Side-chain swaps in a nanobody against a YolD-like protein

The target was a YolD-like family protein from Paracholeplasma: MSKYVDRGIIKWSPFDGLAGFNDMFTELRNRLTRMDKPILLDDRLEELDLALQNASENNQQVLIEYYYDGHVRYTEGTILKIDRIHHRILMDTKQTLGIEDILNIHEIQAE

The starting nanobody, numbered sequentially along its chain: QVQLQESGGGLVQPGGSLRLSCAASGTSSRSYLMGWYRQAPGKERELVASITLGGSADYAESVEGRFTISRDNVKNTLYLQMNSLKPEDTAMYYCRDVIRNSWGQGTQVTVSS

Here is the predicted structure of the unmutated complex.
Amino acid sequence: MSKYVDRGIIKWSPFDGLAGFNDMFTELRNRLTRMDKPILLDDRLEELDLALQNASENNQQVLIEYYYDGHVRYTEGTILKIDRIHHRILMDTKQTLGIEDILNIHEIQAE
Amino acid sequence: QVQLQESGGGLVQPGGSLRLSCAASGTSSRSYLMGWYRQAPGKERELVASITLGGSADYAESVEGRFTISRDNVKNTLYLQMNSLKPEDTAMYYCRDVIRNSWGQGTQVTVSS
């Protein structure tokens, strides 16, 4: 077997002080909690596509669950545009998300 | 309707700690995503931390490493442990059930010498 270098090992810098120490802990936690991208079945992908289209057409406030850099993230807003040629959406916050990275969408209830 | 009630705010010196609590009542169903938000005078309300029903947490960059969000799904209570507090953490802190879009009344946190 070839020897594997474990990317989870953290090297402490003696110069970072307390602020640098907190940054190091945050980076370690992010590396230790990384997960592979969830795989969605075809029926689920079709349901998501329909939900995205409906939310965009109705200007619904939504919470979008998406995969980014080893983690599941959340963003909320309305969908301004669905770009099916480039397979991404544009949120009212100017954030763009790849459709393939979207895991779930929820309608946020009106106040 | 879900009702949210925060507690645990107060006055603390820089470097100190506080633990905020948020009790949910008025519904039996557990919230999919809960969050802590804060609003300082003259600023927009911002997300501080969020946590899913399954315990997966996310943090604003400004508080990561210092704050810890947690939830007790049996008691329907949300917590925010705040360590190494700085004057810029001074704000009204709100609990939110994100999907239901329900907000608490807020608890004041003041970090001052």
């Amino acid at each position: 077997m070839s020897k594997y270098v474990d990317r989870g090992i953290i090297k402490w810098s003696p110069f970072d002080g307390l602020a640098g120490f907190n940054d190091m802990f945050t980076e370690l936690r992010n590396r230790l909690t990384r997960m592979d991208k969830p795989i969605l079945l075809d029926d689920r992908l079709e349901e998501l596509d329909l939900a995205l289209q409906n939310a965009s057409e109705n200007n619904q406030q939504v919470l979008i669950e998406y995969y980014y850099d080893g983690h599941v993230r959340y963003t909320e807003g309305t969908i301004l545009k669905i770009d099916r040629i480039h397979h991404r959406i544009l949120m009212d916050t100017k954030q763009t998300l790849g459709i393939e990275d979207i895991l779930n969408i929820h309608e946020i209830q009106a106040e | 309707q879900v009702q949210l009630q925060e507690s645990g705010g107060g006055l603390v010196q820089p470097g100190g700690s506080l633990r905020l609590s948020c009790a949910a009542s008025g519904t039996s169903s557990r919230s999919y995503l809960m969050g802590w938000y804060r609003q300082a005078p003259g600023k927009e309300r911002e997300l501080v931390a969020s946590i899913t029903l399954g315990g997966s947490a996310d943090y604003a960059e400004s508080v990561e490493g210092r704050f810890t969000i947690s939830r007790d799904n049996v008691k329907n209570t949300l917590y925010l442990q705040m360590n190494s507090l700085k004057p810029e953490d001074t704000a009204m802190y709100y609990c939110r059930d994100v999907i239901r879009n329900s907000w608490g009344q807020g608890t004041q946190v003041t970090v001052s010498s």

Every structure and binding outcome here was computed, and none was checked by experiment.

1. Incorporating R30P, L33M and S56L was predicted to boost affinity greatly, making this variant the current lead. In CDR2, serine 56 had made no lasting contact, whereas leucine reached target V72, a natural nonpolar partner. In CDR1, methionine 33 lay against target L63 and Y74 as leucine had, and position 30 stayed off the interface. Binder Y32 gained contact with target L63 as V98 and I99 lost it, and binder R100 met target Q109. Added hydrophobic packing plausibly helped, though no swap was tested alone.

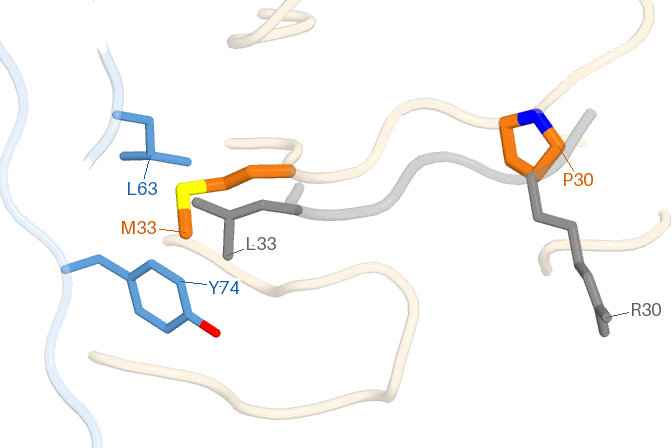
L33M and R30P with target L63 and Y74, showing old side chains in gray, new ones in orange and target residues in blue. The close-ups each come from a single predicted structure, whose polar contacts are dashed; the text follows the consensus of the predictions, so the two can differ.

2. The effect of S31A, V98I and I99L on predicted target engagement was an improvement, and all three entered the current lead. In CDR3, leucine 99 kept isoleucine's packing on target H106 and its backbone hydrogen bond with Q109, and also reached L63. Binder position 98 still only grazed the target, and 31 stayed clear. Binder Y32 gained a hydrogen bond to target H106, so a snugger local fit may have contributed.

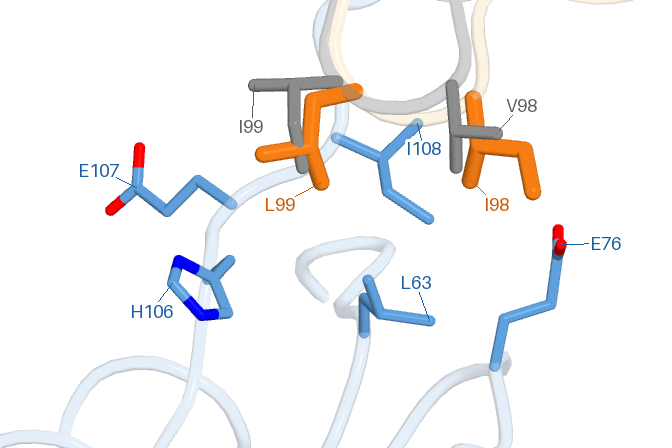
I99L and V98I with target L63, E76, H106 and I108.

3. For Y32R, D58E, I98T and L99I, predicted binding was lower than the current lead's. Tyrosine 32 had hydrogen-bonded to target E65, Y74 and H106; arginine kept only the packing against H106. Glutamate 58 traded aspartate's salt bridge with target R73 for packing there and a hydrogen bond to the backbone of Y74. Binder positions 98 and 99 changed little, which pointed to the lost polar interactions as the likelier cost.

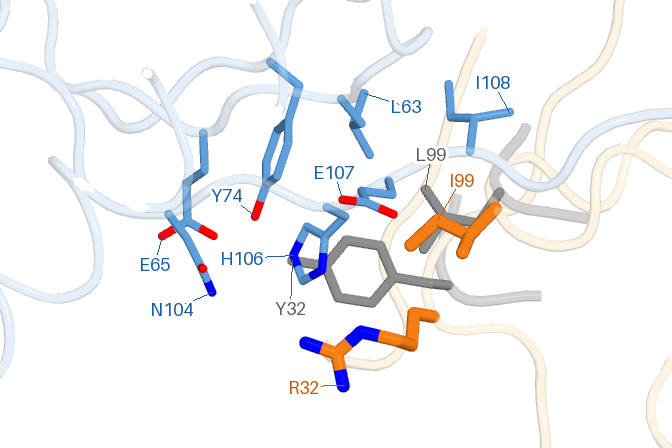
L99I and Y32R with target L63, E65, Y74 and H106.

4. Incorporating Y32L, R96F and L99F was predicted to reduce affinity sharply. No reliable bound structure emerged, so only the old contacts offered clues. Leucine 32 lacked tyrosine's hydrogen-bonding hydroxyl, and phenylalanine 96, in CDR3, could not replace arginine's salt bridge with target E76. A ring at 99 may also have crowded target L63 and H106.

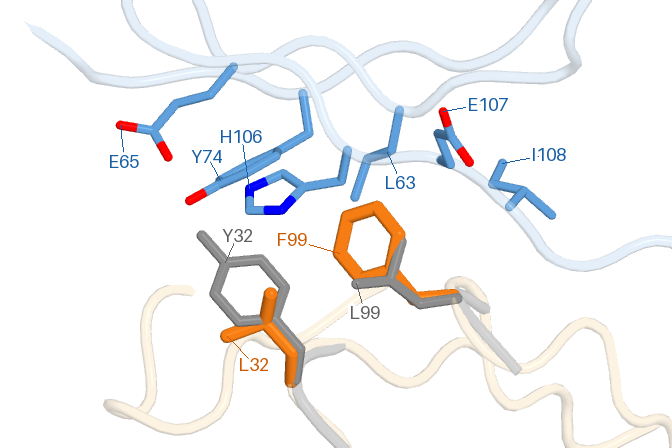
Y32L and L99F, overlaid on the earlier pose, with target L63, E65 and H106.

5. With Y32V, R96Q and L99Y, modelled engagement fell far below the current lead's, and the nanobody could not be placed with confidence. Glutamine 96 was polar but offered target E76 no countercharge. Valine 32 had no side-chain donor for target E65, and tyrosine 99 added bulk where leucine had fitted. Any of these could have mattered.

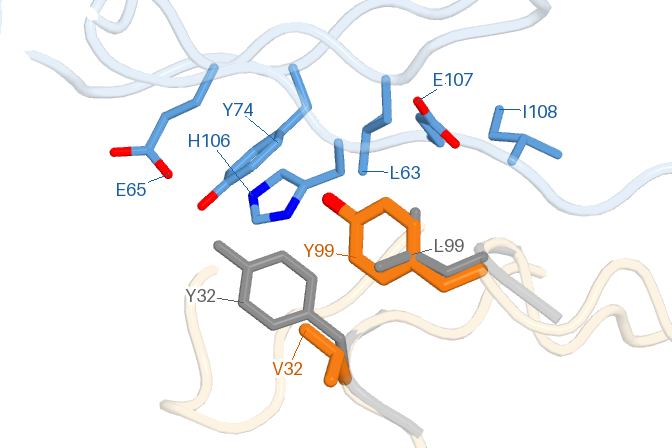
L99Y and Y32V, overlaid on the earlier pose, with target L63, E65 and H106.

6. For M33L, T52V, D58N and R100N, predicted binding was much lower. Leucine 33 held target Y74 but lost L63, and valine 52 merely brushed the Y74 ring that threonine had rested against. Neutral asparagine 58 gave up the salt bridge with target R73, instead touching Y74 and hydrogen-bonding to the backbone of V72. Binder position 100 remained marginal. The nanobody shifted, losing Y32's hydrogen bonds to target E65 and H106 and L56's contact with target V72, so the damage apparently spread beyond the swapped sites.

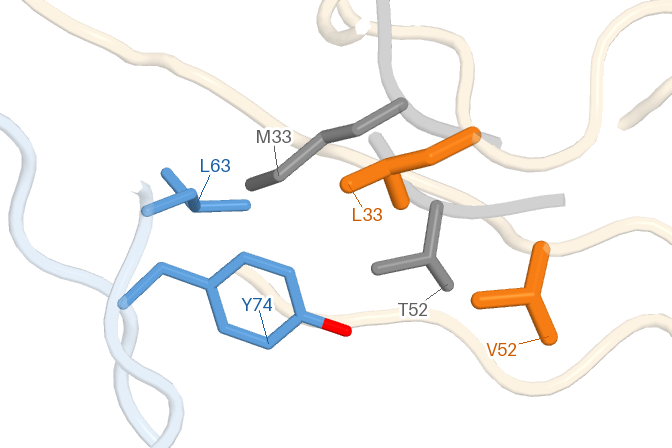
M33L and T52V with target L63 and Y74.

7. Incorporating R96W, L99N and R100T was predicted to cut affinity severely, leaving no dependable model of the complex. Binder R100 had only skimmed target Q109. The stronger suspects were therefore the loss of the charge facing target E76 and the arrival of a polar amide where leucine had covered target L63 and H106.

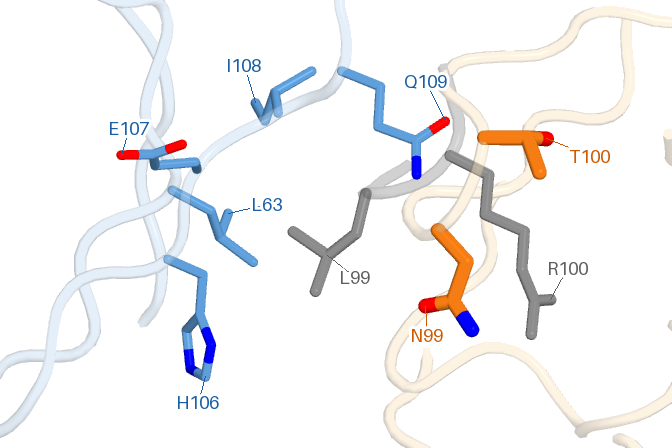
L99N and R100T, overlaid on the earlier pose, with target L63, H106 and Q109.

8. The effect of Y32N, L99Y and N101T on computed engagement was a large drop, with the binding geometry unresolved. In CDR3, asparagine 101 had leaned on target I108 and hydrogen-bonded to the backbone of Q109, which branched threonine might not reproduce. Asparagine 32 lacked tyrosine's reach, and position 99 again carried a ring. Keeping binder R96 was evidently not enough.

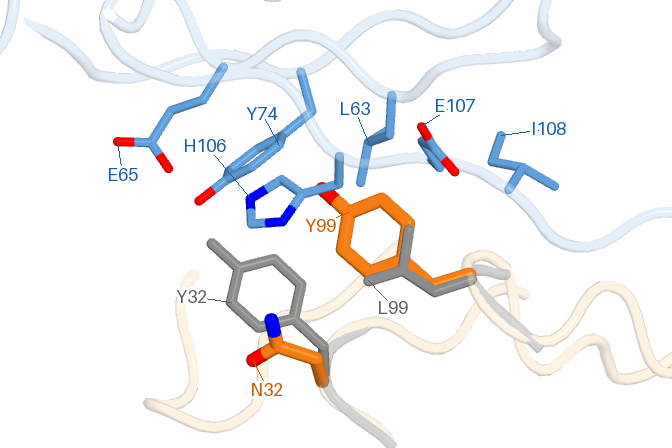
Y32N and L99Y, overlaid on the earlier pose, with target E65, Y74 and H106.

9. For L56G, I98A and L99W, predicted binding was far lower, and no convincing complex formed. Glycine 56 removed the side chain that had met target V72, alanine 98 trimmed one that made only glancing contact, and tryptophan 99 demanded much more room beside target L63 and H106. Lost packing and crowding were both plausible causes.

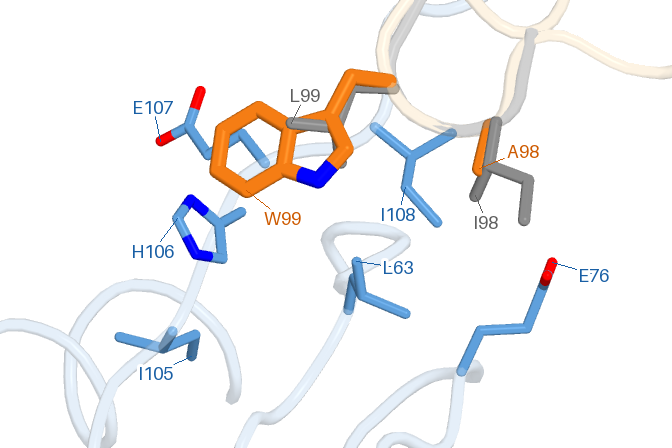
L99W and I98A, overlaid on the earlier pose, with target L63, H106 and I108.

10. Incorporating T52S, D58Y and R100K was predicted to reduce affinity. Serine 52, lacking threonine's methyl group, scarcely reached target Y74. Tyrosine 58 lost the salt bridge with target R73 and found no stable substitute, while lysine 100 grazed target Q109 as arginine had. The CDR2 swaps thus seemed the likelier culprits.

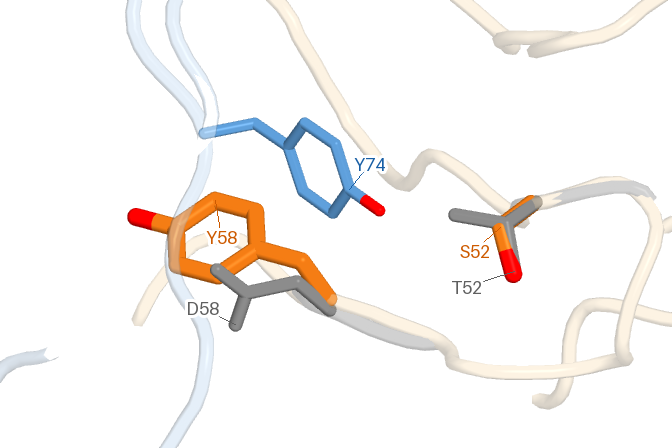
D58Y and T52S with target Y74, the old binder overlaid on the new pose.

11. With M33F, M34L and L53D, modelled engagement was greatly reduced relative to the current lead. Phenylalanine 33 kept methionine's contacts with target L63 and Y74 and added H106, but the nanobody moved and its Y32 lost the hydrogen bond to target E65. Binder positions 34 and 53 had no lasting contact before or after. The rigid ring may have gained its packing at its neighbour's expense.

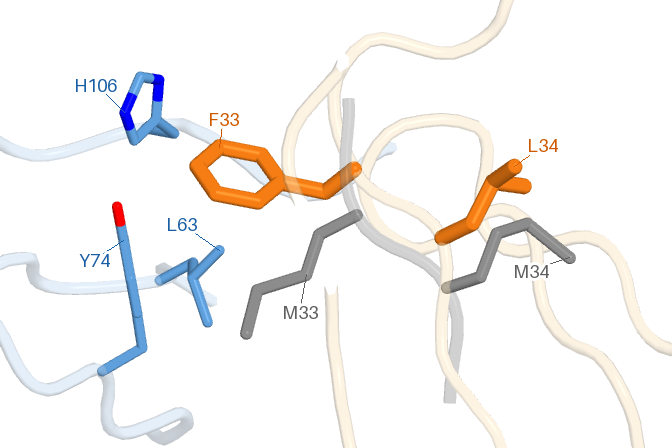
M33F and M34L with target L63, Y74 and H106.

12. For Y32I, M33T and D58E, predicted binding was much lower, with no trustworthy placement. Short, branched side chains at 32 and 33 probably could not reproduce tyrosine's hydrogen bonds or methionine's reach across target L63 and Y74. Glutamate 58 kept its charge, but had already failed to preserve the salt bridge with target R73 in trial 3.

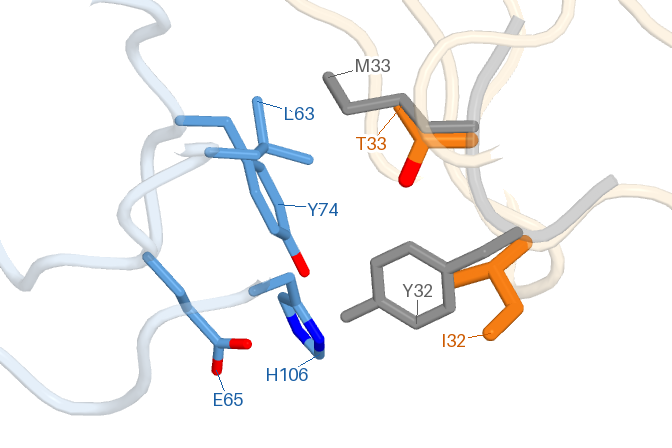
Y32I and M33T with target L63, E65, Y74 and H106.

13. Incorporating S29E, M34L, L53D and I98V was predicted to boost affinity, and this variant became the current lead. Binder positions 29, 34 and 53 stayed off the interface, and the restored valine 98 skimmed target L63, E76 and I108 as isoleucine had. Binder L56 gained packing on target Y74, but the swapped residues' own contacts did not explain the gain. Since M34L and L53D were tolerated here, M33F looked like the problem in trial 11.

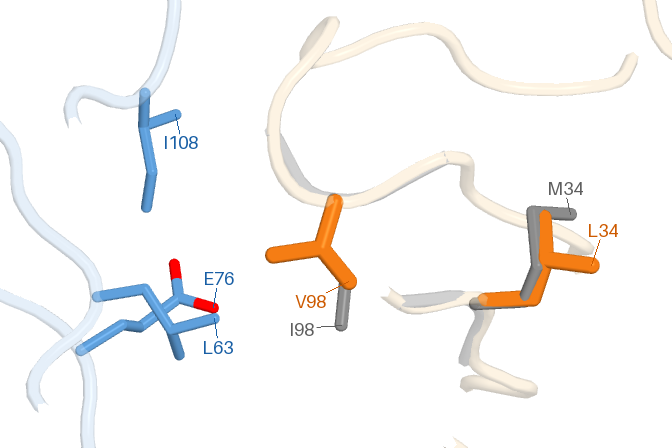
I98V and M34L with target L63, E76 and I108, the old binder overlaid on the new pose.

14. The effect of D53E, R100Y and N101Q on predicted engagement was a steep decline. Tyrosine 100 settled against target Q109, which arginine had only brushed. Glutamine 101 kept contact with target I108, added A110 and bonded backbone to backbone with Q109, while binder position 53 stayed clear. The nanobody shifted, bringing its V98 onto target L63 and its L56 off target Y74. Extra CDR3 contact may have compromised the overall fit.

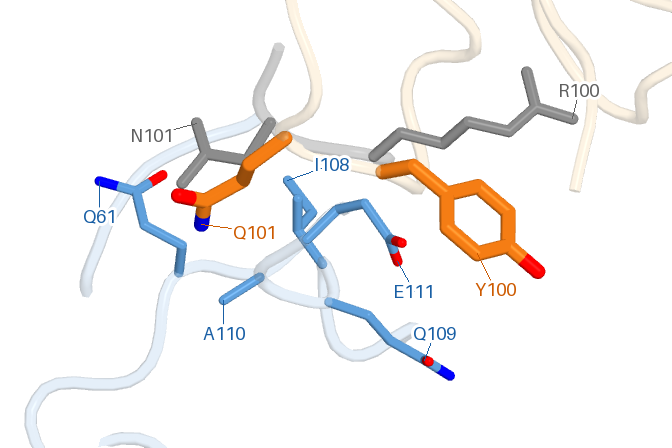
N101Q and R100Y with target I108, Q109 and A110.

15. For G54H, G55Y, R96E and L99V, predicted binding was far lower, and the bound arrangement was uncertain. Glutamate 96 replaced the partner of target E76 with a like charge, probably causing repulsion. Valine 99 shortened the side chain facing target L63 and H106. The glycines had made no lasting contact, though their flexibility may have helped CDR2 turn.

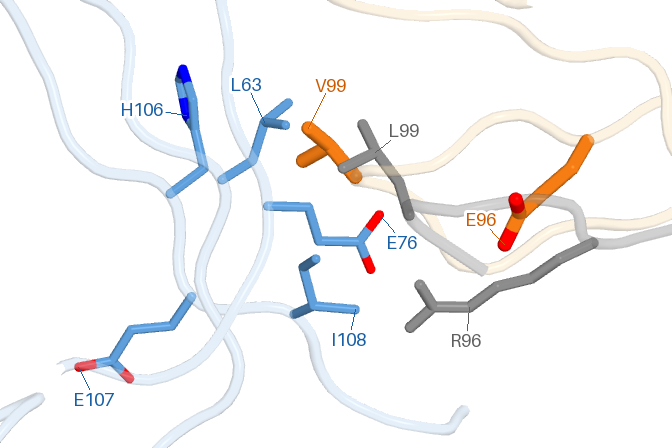
L99V and R96E with target L63, E76 and H106.

16. Incorporating Y32Q, D53V, G55T and R96M was predicted to weaken affinity greatly, again without a reliable complex. Glutamine 32 could form hydrogen bonds but lacked the ring that had lain against target L63, Y74 and H106. Methionine 96 offered target E76 length without charge. Binder positions 53 and 55 had been off the interface, so any effect there was probably indirect.

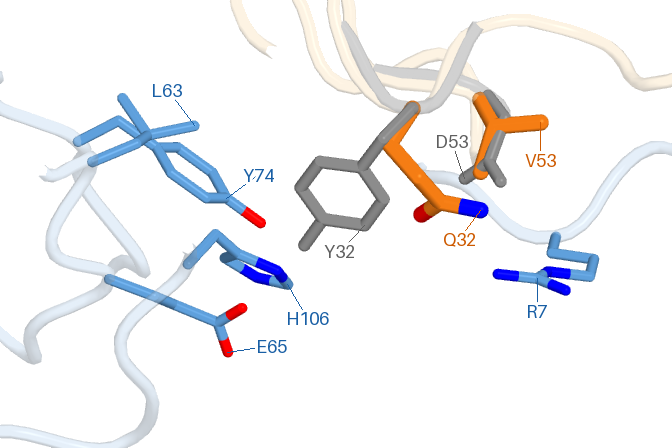
Y32Q and D53V, overlaid on the earlier pose, with target L63, E65, Y74 and H106.

The best design came from trial 13, with a confidently modelled interface and far better predicted binding than the start. It carried S29E, R30P, S31A, L33M, M34L, L53D, S56L and I99L: QVQLQESGGGLVQPGGSLRLSCAASGTSEPAYMLGWYRQAPGKERELVASITDGGLADYAESVEGRFTISRDNVKNTLYLQMNSLKPEDTAMYYCRDVLRNSWGQGTQVTVSS

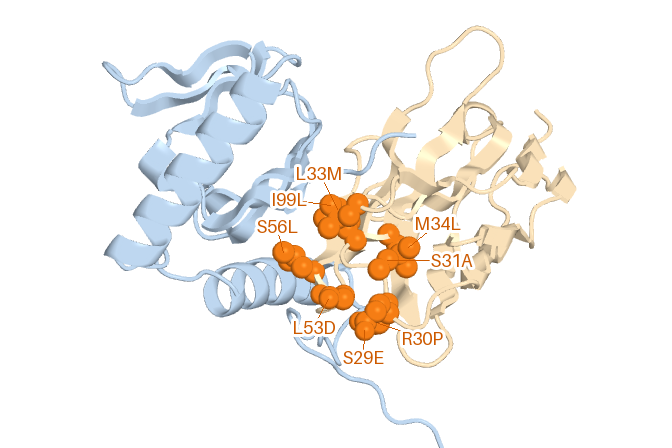
The final complex, with the target pale blue, the binder pale orange and side chains that differ from the start as orange spheres.

Overall, the predictions favored nonpolar packing across the target's strands: flexible binder M33 on target L63 and Y74, binder L56 on target V72 and Y74, and binder L99 on target L63 and H106. They also favored threonine at binder position 52 against target Y74, and tyrosine at 32, combining a ring for packing with a hydroxyl for target E65. The preferred polar pairings were binder D58 with target R73, binder R96 with target E76, and binder N101 and the L99 backbone with the backbone of target Q109.

Because swaps always came in groups, the cautions remained inferences. The predictions favored leaving binder Y32 and the salt bridges intact, and avoiding rings at 33 or 99 and short or polar side chains at 99. They also disfavored extra contacts that came with a shift of the whole nanobody.